# Shaping a minibinder against a Sporosarcina phage-domain protein

The target is a conserved phage C-terminal domain-containing protein from Sporosarcina, possibly just one domain of it. Its site combines helical surfaces and loops, including a proline-rich stretch near the C-terminus.

Target sequence: ELDVVSVIDYLNDKTTKQFNASSKATARLVTARLREGYSVFDCQKVIDTKAREWLDDPRWQKYLRPSTLFNATNFENYLEESRGIKSPASGPPKPFELDFSKGET

Starting minibinder, 89 residues: SEEKRELRRLIREAREATEEIKEIKNLKEAKRFFKRVYKKYNPKLWRYLEMMDNEELAELIEEFDDAFWLFVTEAEEVEKRLREEEARQ

Predicted starting complex, target first:
């Protein structure tokens, strides 16, 4: 709970947006990443990486939101980007990137 | 407006899907249900996110985003639970 608030406050501070840490979907998205063993610091790195890429882009800054950043597939990709393991995709994010394929197994 | 009516319907349907997936007891069935709902509603959410600048729609779009992603997180919990149950079998 405190970690979720900390993550969302960081996102709001970085983006000048007003996402609600008490939203059930937002809380569950962030909590799920934390239960998988990622840290608040990992979440902050994801926010920093994508804010650097998207915040000044009028077309794509709207995707700086919890549902985009903290879903399982995107979070792992963006964290790898923050660590230099994966290059950002050319251009803006693809709208249909999320694939629940991890649940297929 | 037509968009408001559609958004209200989408929100209701996403919430209904959240309740429906909780009742699925078979892992493969839950995965198929998730894929159908995701494929149907995810493109609609992305299309409406393009319209977030429209102040008349913004609150409903946020509500749809919230309802849809609540469904996604519920689907993840259901699949985790069912996978654990099958592993103990």
């Amino acid at each position: 709970e405190l970690d979720v608030v900390s993550v969302i406050d960081y996102l709001n501070d970085k983006t000048t947006k007003q996402f609600n840490a008490s939203s059930k979907a937002t809380a569950r998205l962030v909590t799920a990443r934390l239960r998988e063993g990622y840290s608040v610091f990992d979440c902050q790195k994801v926010i920093d990486t994508k804010a650097r890429e998207w915040l000044d882009d009028p077309r794509w800054q709207k995707y700086l939101r919890p549902s985009t950043l903290f879903n399982a597939t995107n979070f792992e990709n963006y964290l790898e980007e923050s660590r230099g393991i994966k290059s950002p995709a050319s251009g803006p994010p693809k709208p249909f990137e999320l694939d629940f394929s991890k649940g297929e197994t | 407006s037509e968009e408001k009516r559609e958004l209200r319907r989408l929100i209701r349907e996403a919430r209904e899907a959240t309740e429906e997936i909780k009742e699925i007891k078979n892992l493969k069935e839950a995965k198929r249900f998730f894929k159908r709902v995701y494929k149907k509603y995810n493109p609609k959410l992305w299309r409406y996110l393009e319209m977030m600048d429209n102040e008349e729609l913004a609150e409903l779009i946020e509500e749809f985003d919230d309802a849809f992603w609540l469904f996604v997180t519920e689907a993840e919990e259901v699949e985790k639970r069912l996978r654990e149950e099958e592993a103990r079998q």

All structures and effects on binding here are computed, not measured. Each round applies one or more changes to the baseline, the best design so far. Changes are always in the binder.

## Round 1: T73→Y

Q: What does T73→Y, in helix 3, do?

A: The variant is predicted to bind more weakly. Binder T73 rests against target R28 and L29, while the tyrosine version cannot be placed reliably. A large ring may not fit the space that a compact threonine fills. The baseline stays.

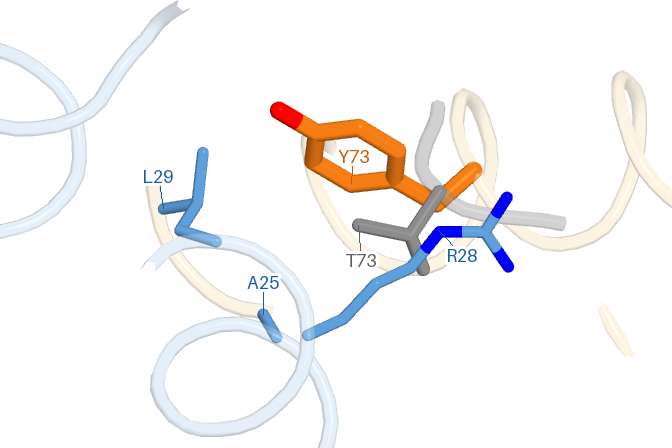
T73→Y near target A25, R28 and L29, with the old side chain in gray, the new one in orange and target residues in blue. These views use one predicted model apiece and draw its polar contacts as dashes; a bond that most other predictions lack is treated as absent in the text.

## Round 2: W46→Y

Q: How does W46→Y, an exchange of aromatics in helix 2, fare?

A: It is predicted to bind more tightly. Tryptophan lies against target Y63, P95 and F96. Tyrosine keeps the first two and trades F96 for target P93 and K94. Aromatic rings stack well on proline, and the smaller ring may follow this stretch more closely. Y46 enters the baseline.

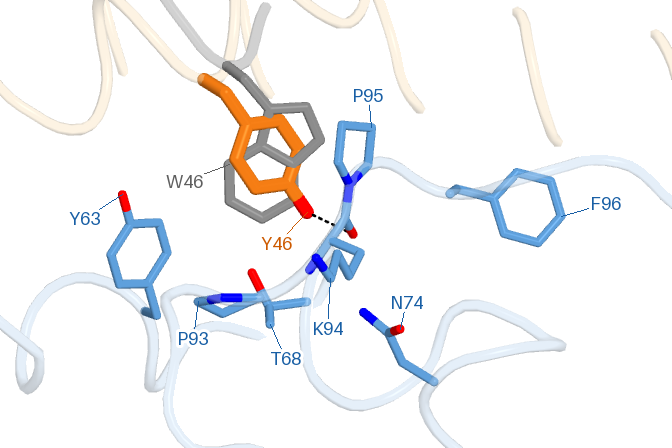
W46→Y with target Y63 and the stretch from P93 to F96.

## Round 3: W69→E

Q: What follows from W69→E in helix 3?

A: The design is predicted to bind far more weakly. Binder W69 spans target L29, S67, N71 and F96; with glutamate, no dependable arrangement emerges. The broad ring probably ties the target's helices and loop together, which a narrow, charged side chain would do poorly. W69 remains.

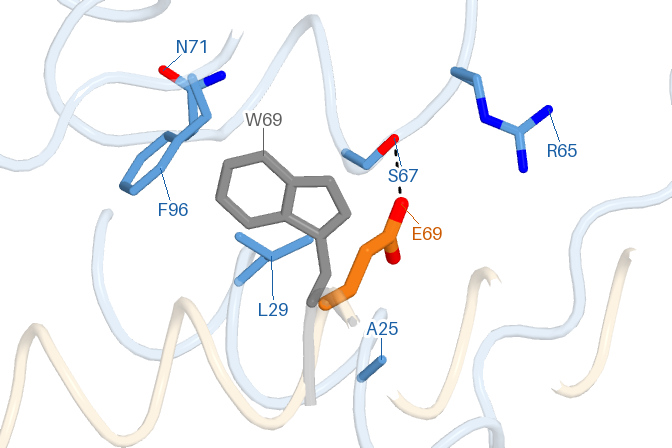
W69→E among target L29, S67, N71 and F96.

## Round 4: F34→M/Y38→L

Q: What happens when F34→M/Y38→L replaces two rings in helix 2?

A: Much weaker binding is predicted, and the pair is dropped. Binder F34 meets target L98 and F100, while binder Y38 touches target F96 and hydrogen-bonds to its backbone. The variant's placement is uncertain. Both new residues are hydrophobic, so shape may matter, but neither change can be blamed alone.

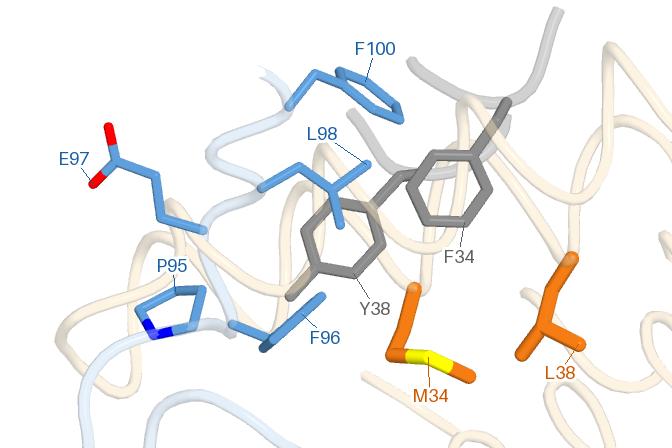
F34→M/Y38→L overlaid on the earlier design's pose, beside target F96, L98 and F100.

## Round 5: E74→R

Q: How does the design respond to E74→R in helix 3?

A: It is predicted to bind far more weakly. Binder E74 forms a salt bridge with target R28, and the arginine variant finds no trustworthy fit. A likely reason is that one positive charge now faces another. The baseline keeps E74.

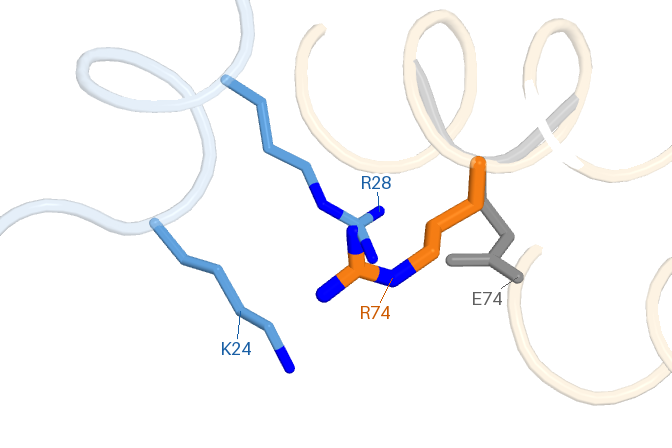
E74→R overlaid on the earlier design's pose, with target K24 and R28.

## Round 6: E50→N

Q: What comes of E50→N in helix 2?

A: Predicted binding weakens, so E50 stays. The glutamate makes a salt bridge and a backbone hydrogen bond with target K62, plus a hydrogen bond to target Y63. Asparagine only grazes K62. Being shorter and neutral, it probably lacks the reach or charge for this polar patch.

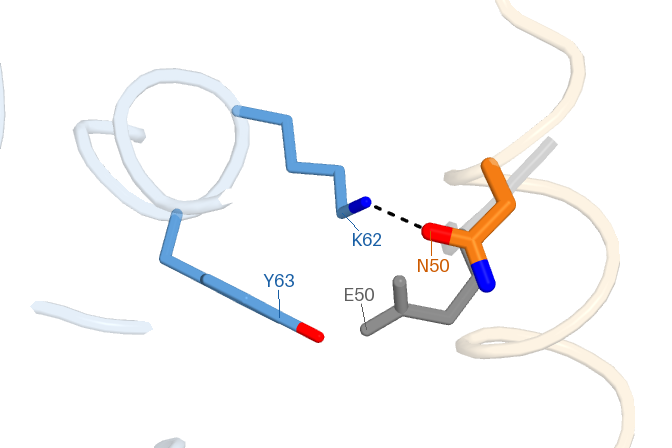
E50→N beside target K62 and Y63.

## Round 7: L49→I

Q: L49→I moves a side-chain branch in helix 2; with what result?

A: The variant is predicted to bind more tightly and becomes the baseline. Leucine contacts target Y63 and R65, whereas isoleucine contacts target K62 and Y63. Next door, binder E50 loses its salt bridge to target K62 but settles against target R59 and Y63. The benefit may come from this local repacking.

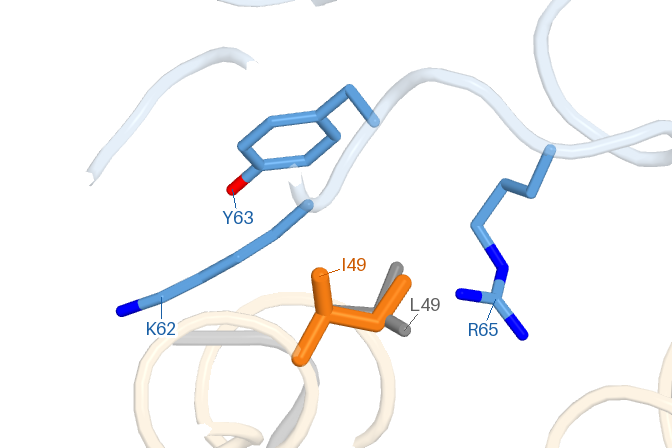
L49→I with target K62, Y63 and R65.

## Round 8: D53→E/D65→Q

Q: What is the effect of D53→E/D65→Q, in a loop and helix 3?

A: This design is predicted to bind much more weakly. Binder D53 pairs with target K62, and binder D65 pairs with target R65 while hydrogen-bonding to target S67. The variant's contacts are too uncertain to read. Both side chains lengthen and one loses its charge, and either difference could upset these bonds. Neither change is kept.

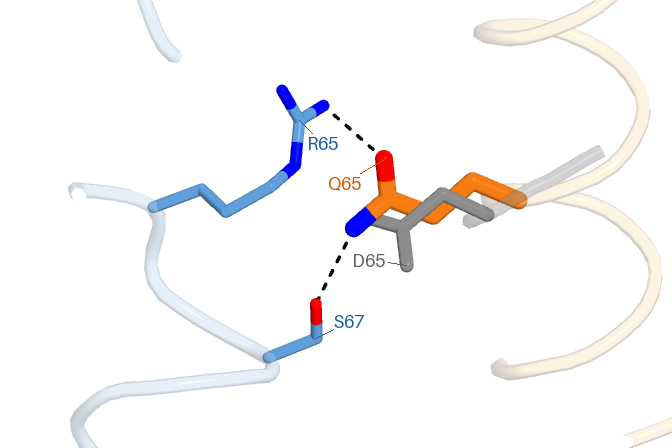
D65→Q next to target R65 and S67.

## Round 9: Y46→W

Q: With I49 in place, what does Y46→W do in helix 2?

A: Restoring tryptophan gives weaker predicted binding. Tyrosine touches target Y63, P93 and P95, but tryptophan retains only Y63. As in round 2, the smaller ring seems better matched to the prolines. Y46 stays.

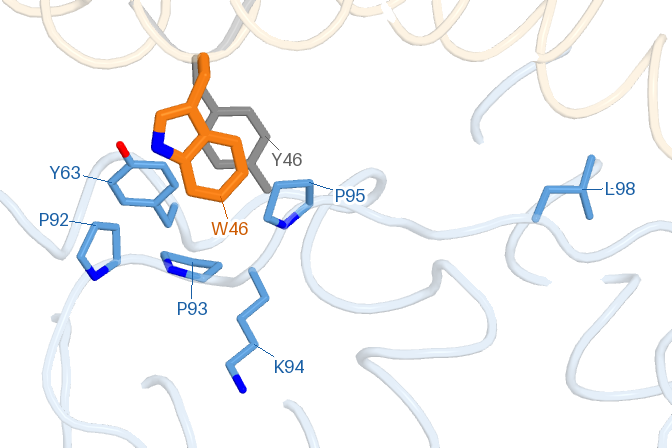
Y46→W with target Y63 and the stretch from P92 to P95.

## Round 10: K35→F/E74→R

Q: How does K35→F/E74→R, across helices 2 and 3, turn out?

A: It is predicted to bind far more weakly and is set aside. In the baseline, binder K35 lies against target F100 and binder E74 pairs with target R28. The variant has no reliable position on the target. E74→R alone caused a large predicted loss, so K35→F does not rescue it, though its own effect is unknown.

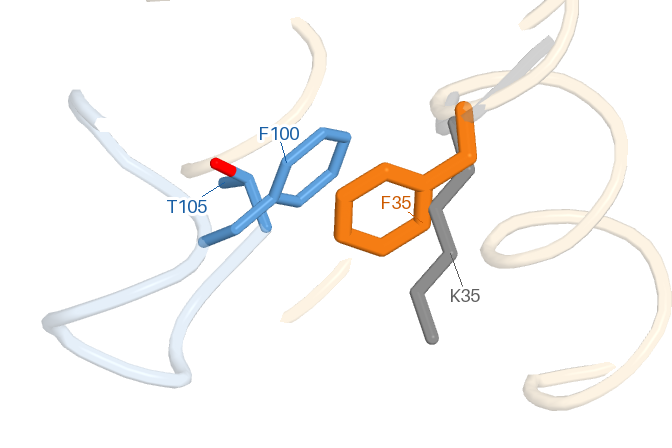
K35→F overlaid on the earlier design's pose, near target F100 and T105.

## Round 11: M52→L/E62→D

Q: What is the effect of M52→L/E62→D, in a loop and helix 3?

A: Tighter binding is predicted, and both changes join the baseline. Binder L52 touches target K62 just as methionine does, and binder D62 preserves the salt bridge to target R65. The contacts therefore do not explain the gain. Less flexible side chains may help, but the credit cannot be divided.

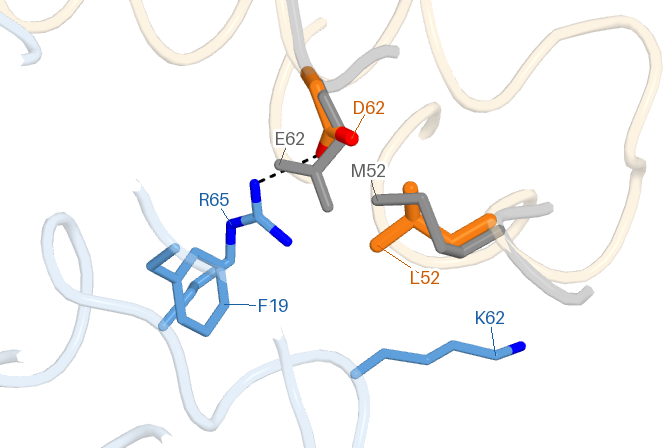
M52→L/E62→D with target F19, K62 and R65.

## Round 12: E3→L/Y38→E

Q: Where does E3→L/Y38→E, in helices 1 and 2, lead?

A: Predicted binding is about the same, and the baseline stands. Binder position 3 makes no lasting target contact in either form. Binder Y38 rests on target F96 and L98, whereas glutamate just brushes target F96 and E97. Binder K80 also comes near the like-charged target R35. The contacts leave it unclear why this costs so little.

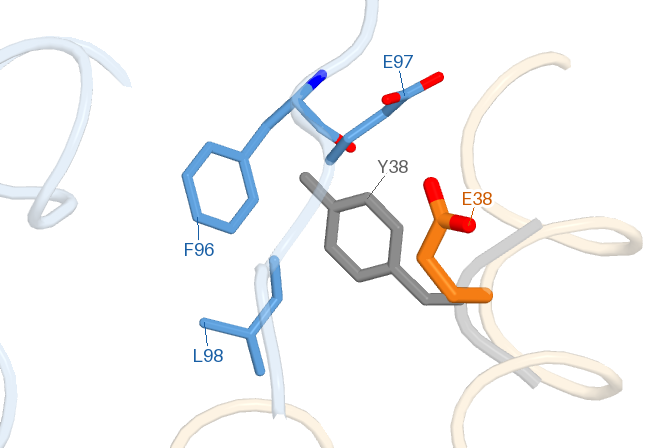
Y38→E beside target F96, E97 and L98.

## Round 13: F34→L

Q: What does F34→L do in helix 2?

A: The variant is predicted to bind about as tightly as the baseline. Phenylalanine reaches target L98 and F100, leucine reaches only L98, and binder T73 loses a hydrogen bond to target R28. A smaller hydrophobic side chain appears adequate here, but the change is not carried forward.

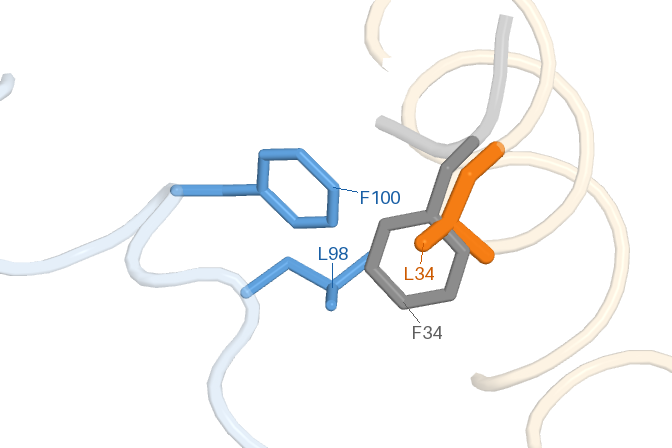
F34→L with target L98 and F100.

## Round 14: E6→D

Q: How does E6→D in helix 1 fare?

A: It leaves predicted binding essentially unchanged. Neither acid has a steady contact with the target, so shortening the side chain presumably alters little at the interface. E6 is retained.

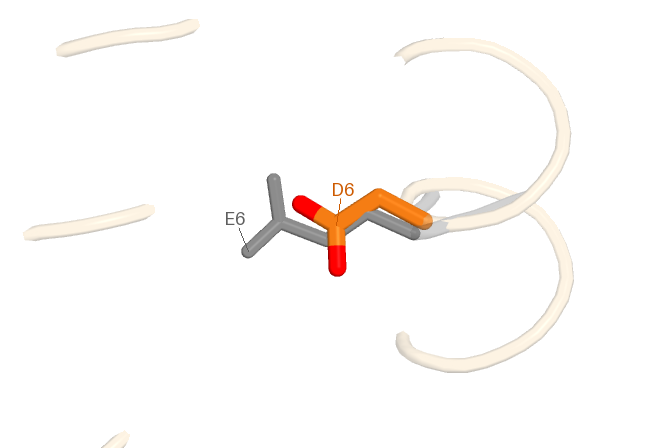
E6→D, with no target residue close enough to be drawn.

## Round 15: D65→E/A75→V

Q: What happens with D65→E/A75→V, both in helix 3?

A: The design is predicted to bind far more weakly. Binder E65 keeps the salt bridge to target R65 and the hydrogen bond to target S67, and now presses against both. Binder V75 sits against target F100, which alanine hardly reaches, while binder L52 loses touch with target K62. The contacts do not readily explain so large a drop. Added bulk at either position may shift the binder, and both changes are discarded.

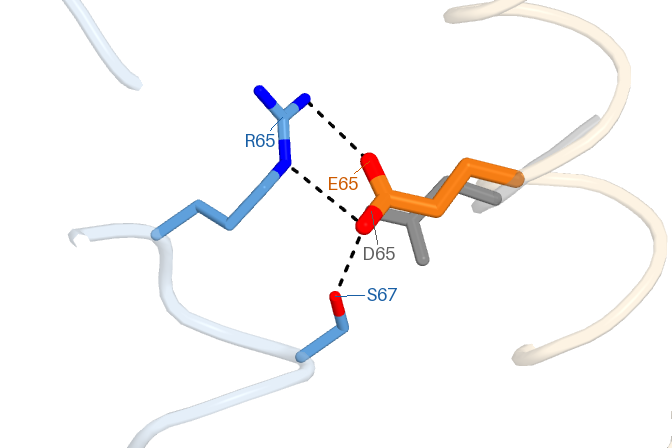
D65→E beside target R65 and S67.

## Round 16: Y38→E

Q: What does Y38→E in helix 2 do on its own?

A: Predicted binding stays roughly level. Tyrosine's packing against target F96 and L98 gives way to glancing contact with target P95 and F96. Together with round 12, this suggests that the ring is dispensable in this baseline, which remains as it is.

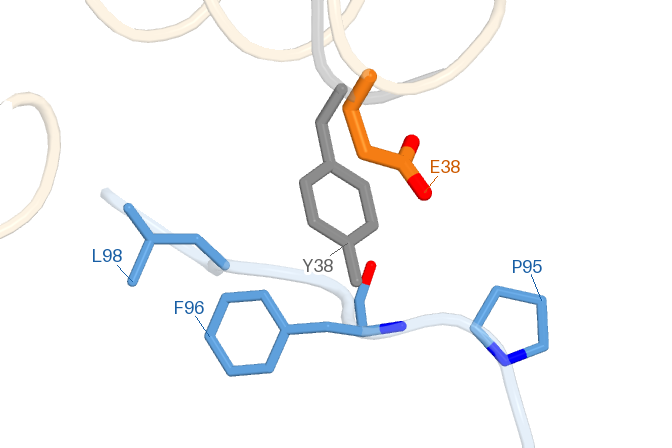
Y38→E with target P95, F96 and L98.

## The best design

The best design is the baseline from round 11, carrying W46→Y/L49→I/M52→L/E62→D. It is predicted to bind far more tightly than the start, and its interface is modelled with confidence.

Final sequence: SEEKRELRRLIREAREATEEIKEIKNLKEAKRFFKRVYKKYNPKLYRYIEMLDNEELAELIDEFDDAFWLFVTEAEEVEKRLREEEARQ

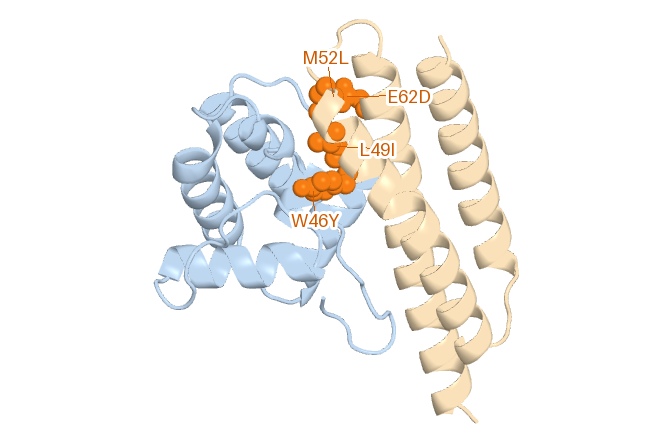
The whole final complex, with the target in pale blue, the binder in pale orange and side chains that differ from the start as orange spheres.

## What this target wants from a binder

On binder helix 3, the predictions favor a large aromatic flanked by acids. W69 covers target L29, S67, N71 and F96, with compact T73 nearby. Binder E74 meets target R28, and binder D62 and D65 meet target R65. The favored design has short aspartates at both of those positions, though each was changed only as part of a pair. Binder D66 and L70 also make contact but are untested.

On helix 2 and the following loop, the predictions favor tyrosine over tryptophan at 46, facing the target's prolines, isoleucine over leucine at 49, and glutamate over asparagine at 50. In the final model, binder E50 bonds to target R59 and Y63, while binder L52 and D53 engage target K62. Binder positions 34 and 38 look more tolerant, accepting leucine and glutamate respectively in separate variants.

The predictions argue against arginine at binder position 74, an acid at 69 and a bulky ring at 73. They also disfavor F34→M/Y38→L and both pairs that lengthen D65, even the one that preserves its bonds to the target.